Designing a minibinder for an ARID domain-containing protein

The target is an ARID domain-containing protein from Spiralia.

Target sequence: LKQLYELSDDPKRKNFLDDLFSFMQKRGTPVNRIPIMAKQTLDLYELFQLVVSKGGLVEVINKKLWREVTKGLNLPSSITSAAFTLRTQYMKYLYPYECERLKLSTLSELQYAVDGNR

Starting binder sequence: REALIAFFEASLEKIREAGFEEFAEVFSKILEKFKNSDDDEEQEEIAEELADLLDIFADMLEERNQ

Folding the sequences together gives this model.
């Protein structure tokens, strides 16, 4: 997990990661390893910031904004699975935290968005 | 190349057997892209994408068993 702290010098990064990992531990779903995508550490801080700036996970799904999120993470645009992968990883590592801290959506809204996006 | 395709096809069958239908659809689409690619660099990128998906598959199986 130390690699996530070292991706930038932004002091808000440390605060975010400390809070996220503490929350997930108390929730009983500790973050035990760093997600990788395209041979890179998936930057959970930047991913959270990008998704929240677009209105949260449900909004990104409904408006199909994953290409913009992929670009913001500096990931290759050629990744065919980007929408599926980023959604899956966000749901695993970040969505419970988004719900608790920001309350931008509910699990019911997420289920509906995932089903409708198929 | 043939051995790698066979490995990914076996992996797809395991994903289907696990009941992850959307995952299987995504994986299958990307596997077809891999099989139809004529560019060595593109083939490597697609194979890495498939490998990343298999890591996610392993995580999803582990979570189901907990």
């Amino acid at each position: 997990l130390k690699q996530l702290y070292e991706l930038s010098d932004d002091p808000k990064r440390k605060n975010f990661l400390d809070d996220l990992f503490s929350f997930m531990q108390k929730r009983g779903t500790p973050v035990n390893r760093i997600p990788i995508m395209a041979k890179q550490t998936l930057d959970l801080y930047e991913l959270f910031q990008l998704v929240v700036s677009k209105g949260g996970l449900v909004e990104v799904i409904n408006k199909k904004l994953w290409r913009e999120v992929t670009k913001g993470l500096n990931l290759p645009s050629s990744i065919t699975s980007a929408a599926f992968t980023l959604r899956t990883q966000y749901m695993k590592y970040l969505y419970p935290y988004e719900c608790e801290r920001l309350k931008l959506s509910t699990l019911s809204e997420l289920q509906y968005a995932v089903d409708g996006n198929r | 190349r043939e051995a790698l395709i066979a490995f990914f096809e076996a992996s797809l069958e395991k994903i289907r057997e696990a009941g992850f239908e959307e995952f299987a659809e995504v994986f299958s689409k990307i596997l077809e892209k891999f099989k139809n690619s004529d560019d060595d660099e593109e083939q490597e990128e697609i194979a890495e994408e498939l490998a990343d998906l298999l890591d996610i598959f392993a995580d999803m199986l582990e979570e189901r068993n907990q």

The structures and binding outcomes described here all come from computational prediction, and none has been measured.

What does K14R, in the binder's first helix, do to the starting design?

Prediction: Binding is essentially unchanged in the model. Neither lysine nor arginine makes a lasting contact with the target here, which probably explains why the swap goes unnoticed. The starting design remains the running best.

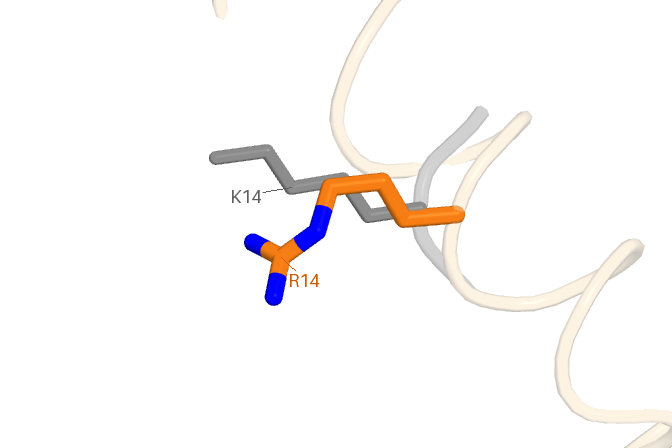
K14R, with the old side chain gray and the new one orange; target residues, blue in close-ups, are too distant to appear here. Throughout, dashed lines are the polar contacts of just the one model drawn; the text goes by what most predictions agree on, which may be fewer bonds.

How does F23L, in the second helix, fare?

Prediction: The modelled interaction gets much stronger. Leucine rests against target F84, as phenylalanine did, while binder D52 gains contact with target M37 and binder I56 with target F84 and T88. The smaller hydrophobic side chain may let the binder settle more closely. F23L is carried forward.

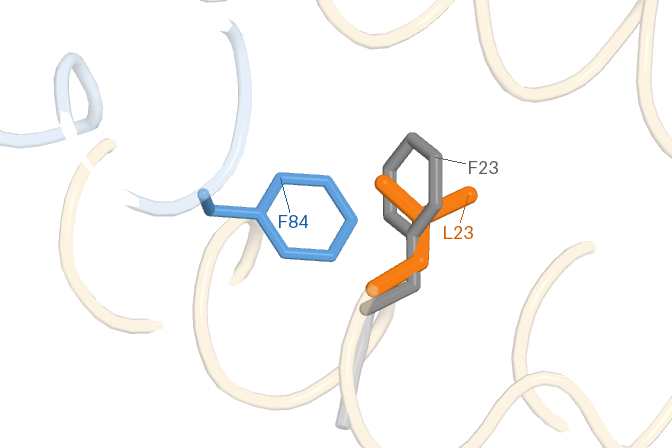
F23L beside target F84.

What comes of adding I30V+E48Y, in the second and third helices?

Prediction: Computed binding is improved. Valine keeps isoleucine's contact with target T80. Tyrosine gives up glutamate's salt bridge to target K39 but still lies against that lysine, whose long carbon chain can suit an aromatic ring. Either substitution could be responsible, and both join F23L in the running best.

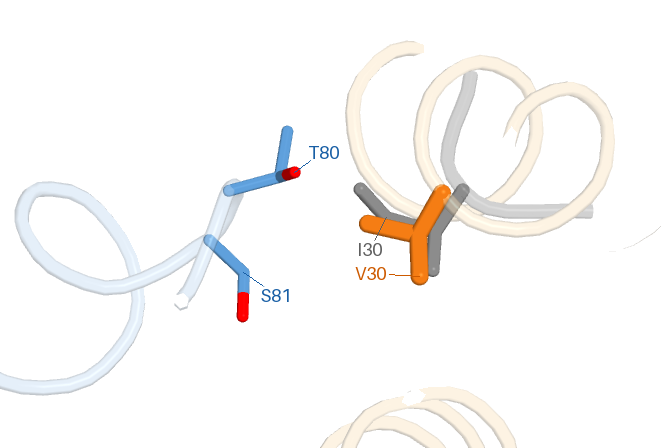
I30V with target T80 and S81.

What if E49K reverses a charge in the third helix?

Prediction: Modelled binding is sharply reduced. The glutamate nestles against target I79, T80 and S81, hydrogen bonding to the backbone of T80 and S81 and to the S81 side chain. Lysine only grazes S81, and binder K29, V30 and K33 lose contacts with the same loop. The likely cause is that lysine's side chain cannot accept those hydrogen bonds.

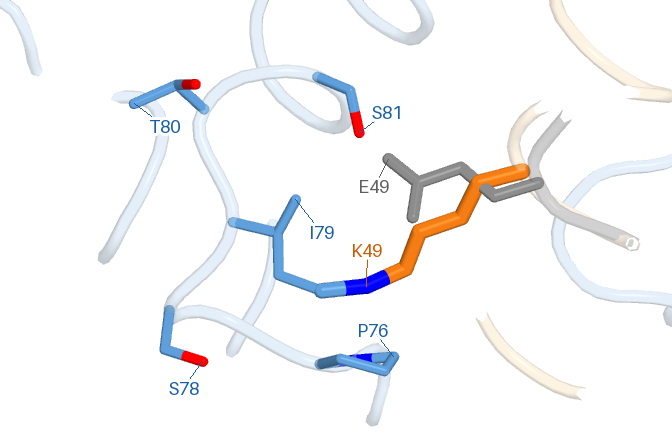
E49K with target P76, S78, I79, T80 and S81.

Does K14R behave differently in the current running best?

Prediction: The modelled interaction again stays about the same. This first-helix position still has no regular partner on the target, and the binder keeps K14.

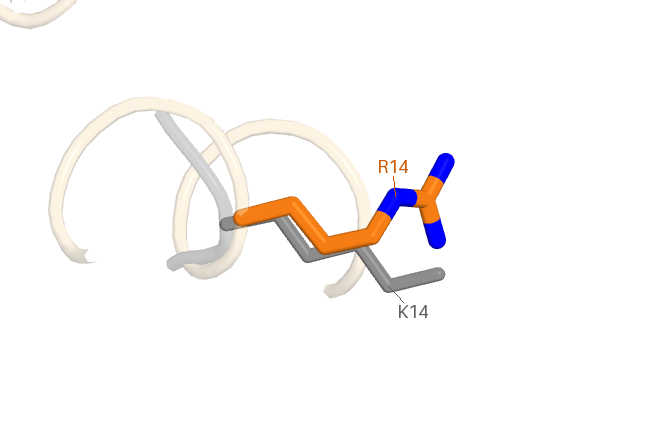
K14R, with no target residue near enough to be drawn.

What happens with D59W, toward the end of the third helix?

Prediction: The computed interaction gets weaker. Aspartate's salt bridge to target R33 gives way to tryptophan contacts with target T88, Q89, K92 and Y93. Binder D55 now pairs with R33, while binder D52 loses touch with target M37. The added surface apparently does not repay what is disturbed.

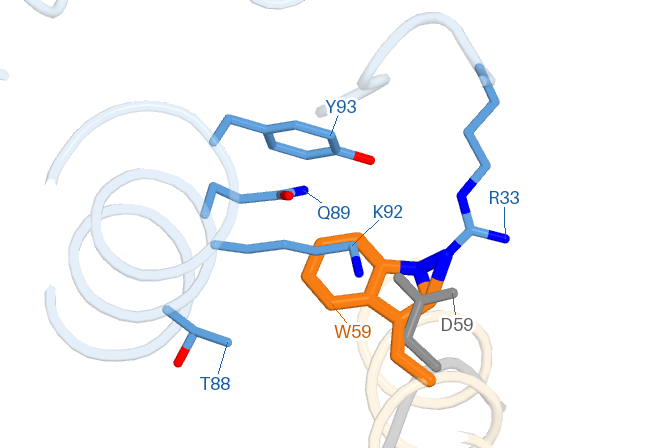
D59W among target R33, T88, Q89, K92 and Y93.

How does the design respond to D52H, midway along the third helix?

Prediction: Expected binding falls steeply. Aspartate touches target M37 and hydrogen bonds to the backbone of target A38; histidine bonds to the backbone of target I36 instead. Binder I56 loses target T88, although binder E44 gains a salt bridge to target K39. The bulkier, largely neutral ring may fit this loop poorly.

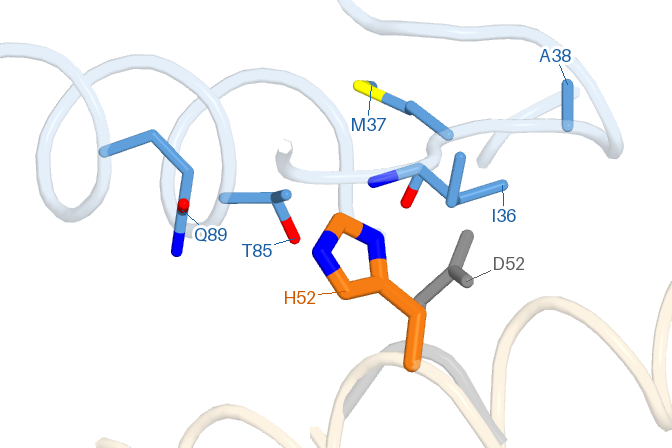
D52H with target I36, M37, A38, T85 and Q89.

And what about D52Q at the same position?

Prediction: Binding is reduced in the model. Glutamine keeps the contacts with target M37 and A38 and adds a hydrogen bond to the target I36 backbone, but binder K29 and I56 part from target T80 and T88, respectively. Like histidine, glutamine lacks the negative charge, which may matter here.

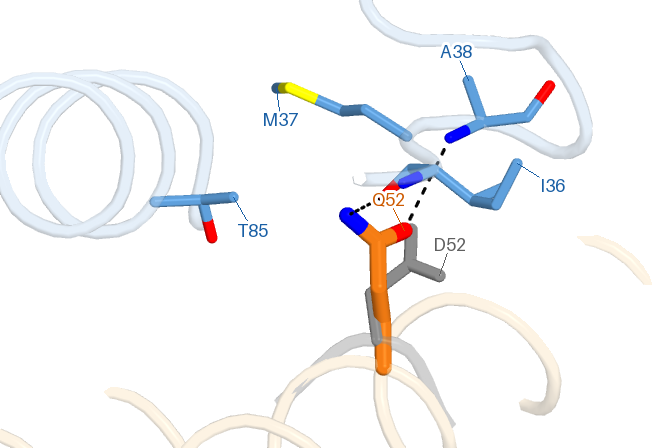
D52Q with target I36, M37, A38 and T85.

What follows from L23Q+E44G, in the second and third helices?

Prediction: This variant has a weaker modelled interaction. Glutamine still meets target F84, and glycine removes a glancing contact with target K39. The contacts of binder D52 with target M37 and binder I56 with target T88, both gained with F23L, disappear. A polar residue may suit F84 less well, but glycine could also loosen its helix.

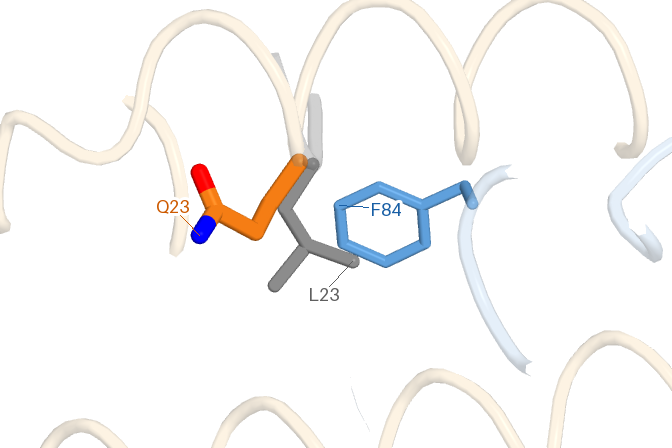
L23Q next to target F84.

How does E49L+L53Y, within the third helix, turn out?

Prediction: Computed binding is greatly reduced. The variant cannot be placed reliably on the target, so its contacts are unknown. Leucine cannot reproduce glutamate's hydrogen bonds to target T80 and S81, and tyrosine may crowd the spot where binder L53 meets target S81 and F84. Their effects cannot be separated.

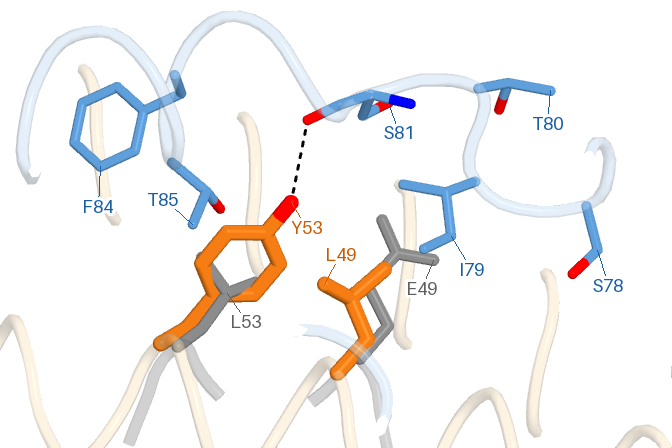
E49L+L53Y with target S78, I79, T80, S81, F84 and T85.

What if D52E+D55E lengthens two acidic side chains in the third helix?

Prediction: Expected binding is about the same. Binder E52 keeps target M37 and A38 and adds a hydrogen bond to the target K39 backbone. Binder E55 turns a faint contact with target R33 into a salt bridge, while binder I56 loses target T88. Gains and losses may cancel, and the pair is not kept.

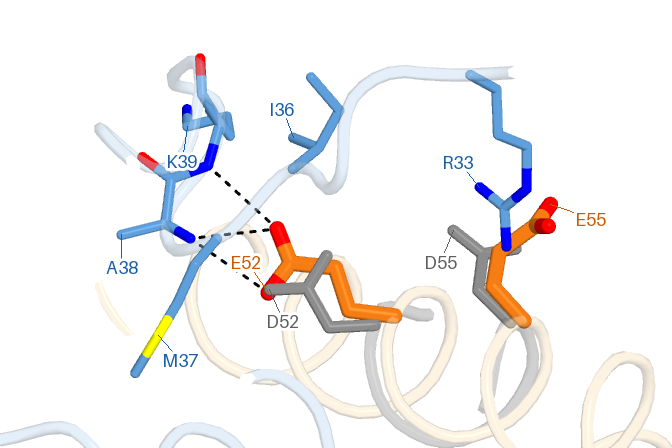
D52E+D55E with target R33, I36, M37, A38 and K39.

What is the effect of E22W, early in the second helix?

Prediction: The modelled interaction becomes much weaker. Both side chains lie against target F84 and R118, but tryptophan merely touches target R87, where glutamate forms a salt bridge. Binder D52 also loses target M37. A negative charge seems valuable beside these arginines.

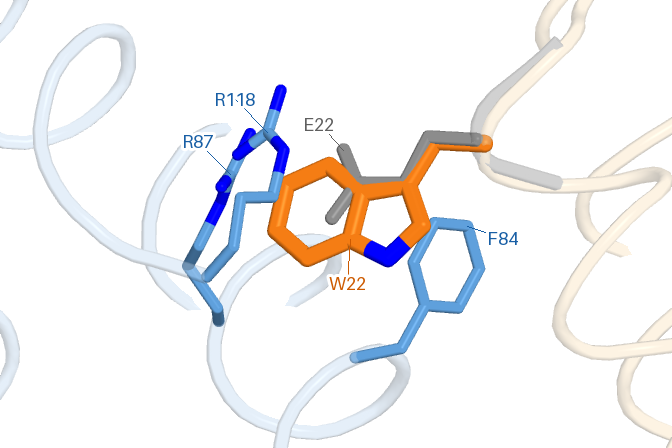
E22W with target F84, R87 and R118.

Does K33N, later in that helix, make a difference?

Prediction: Computed binding holds roughly level. Asparagine preserves the hydrogen bond to target T80 but loses lysine's bond to the target S78 backbone, suggesting that the latter is dispensable. The running best retains K33.

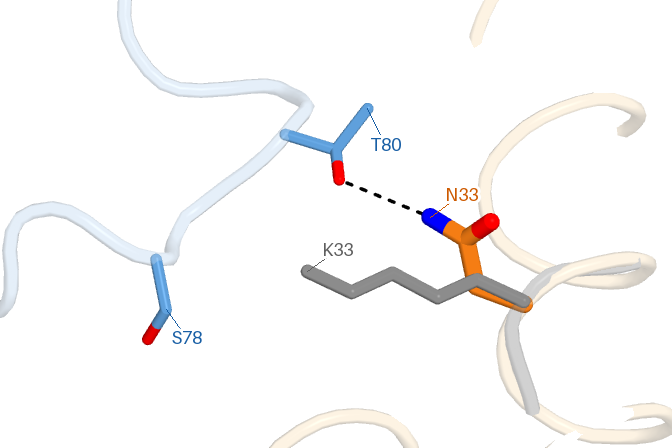
K33N with target S78 and T80.

What happens when I56V trims a side chain in the third helix?

Prediction: Modelled binding is reduced. Valine still reaches target F84 and T88 but lacks isoleucine's contact with target T85. The extra carbon probably helps fill the space against the target helix.

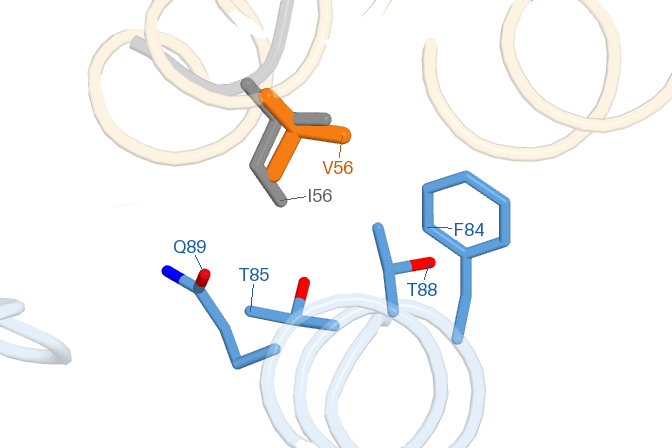
I56V with target F84, T85, T88 and Q89.

How does D59E, further along the third helix, compare with the running best?

Prediction: The interaction weakens in the model. Glutamate keeps the salt bridge to target R33 and additionally touches target K92, so the contacts offer no clear explanation.

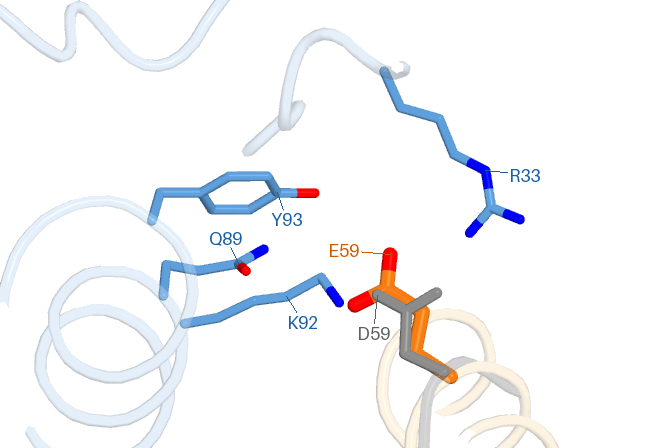
D59E with target R33, Q89, K92 and Y93.

What does V30I+Y48M, in the second and third helices, bring?

Prediction: There is a large drop in computed binding. Isoleucine touches target S81 as well as T80, and methionine takes tyrosine's place against target K39. Binder V26 loses target S81, while binder E45 gains a hydrogen bond to target S78. These modest shifts do not readily explain the drop or show which substitution causes it.

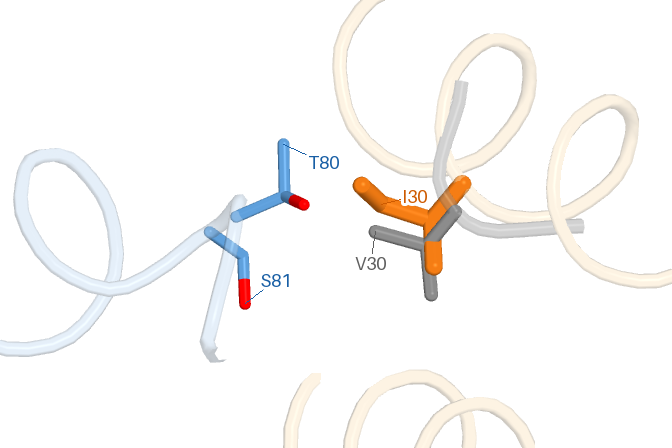
V30I with target T80 and S81.

What results when E44Q+E49S removes two charges from the third helix?

Prediction: Expected binding is reduced. Glutamine loses a marginal contact with target K39. Serine only brushes target S81, without glutamate's hydrogen bonds to that loop, and binder K29 and K33 lose target T80 and S78, respectively. Serine is plausibly too short, in keeping with the other losses at position 49, though E44Q may contribute.

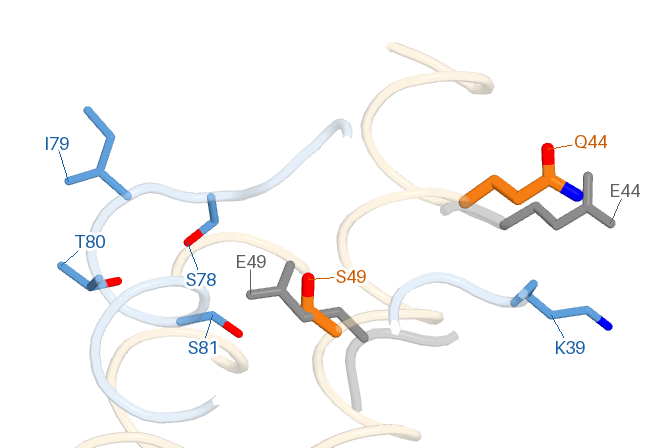
E44Q+E49S with target K39, S78, I79, T80 and S81.

The best design overall is F23L+I30V+E48Y. Its predicted binding is much improved over the start, and its interface is modelled with confidence.

Final binder sequence: REALIAFFEASLEKIREAGFEELAEVFSKVLEKFKNSDDDEEQEEIAYELADLLDIFADMLEERNQ

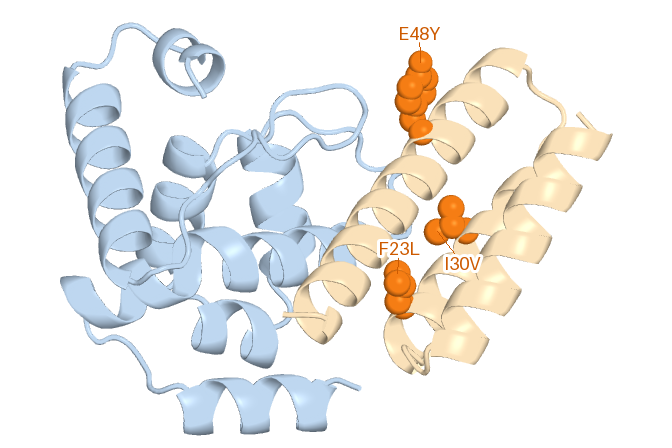
The final complex, with the target pale blue, the binder pale orange and the side chains of F23L+I30V+E48Y as orange spheres.

The predictions favor a binder whose second and third helices cover target F84 with aliphatic side chains: L23, V26, L53 and I56. Leucine does much better than phenylalanine at binder position 23, and isoleucine better than valine at 56. Binder V30 and Y48, against target T80 and K39 respectively, are favored as a pair.

Around this hydrophobic center, the models favor well-placed acidic residues: binder E49 hydrogen bonding to target T80 and S81, binder E22 paired with target R87, binder D52 against target M37 and A38, and binder D59 paired with target R33. Binder E63 also pairs with target K92, but no variant tests it. K14R, K33N and D52E+D55E are tolerated without clear gain.

The predictions argue against giving up the binder's negative charge at 22, 49 or 52, and against enlarging D59 even when its charge is kept. Extra contacts alone are a poor guide, since several variants gain them while their modelled interaction gets weaker.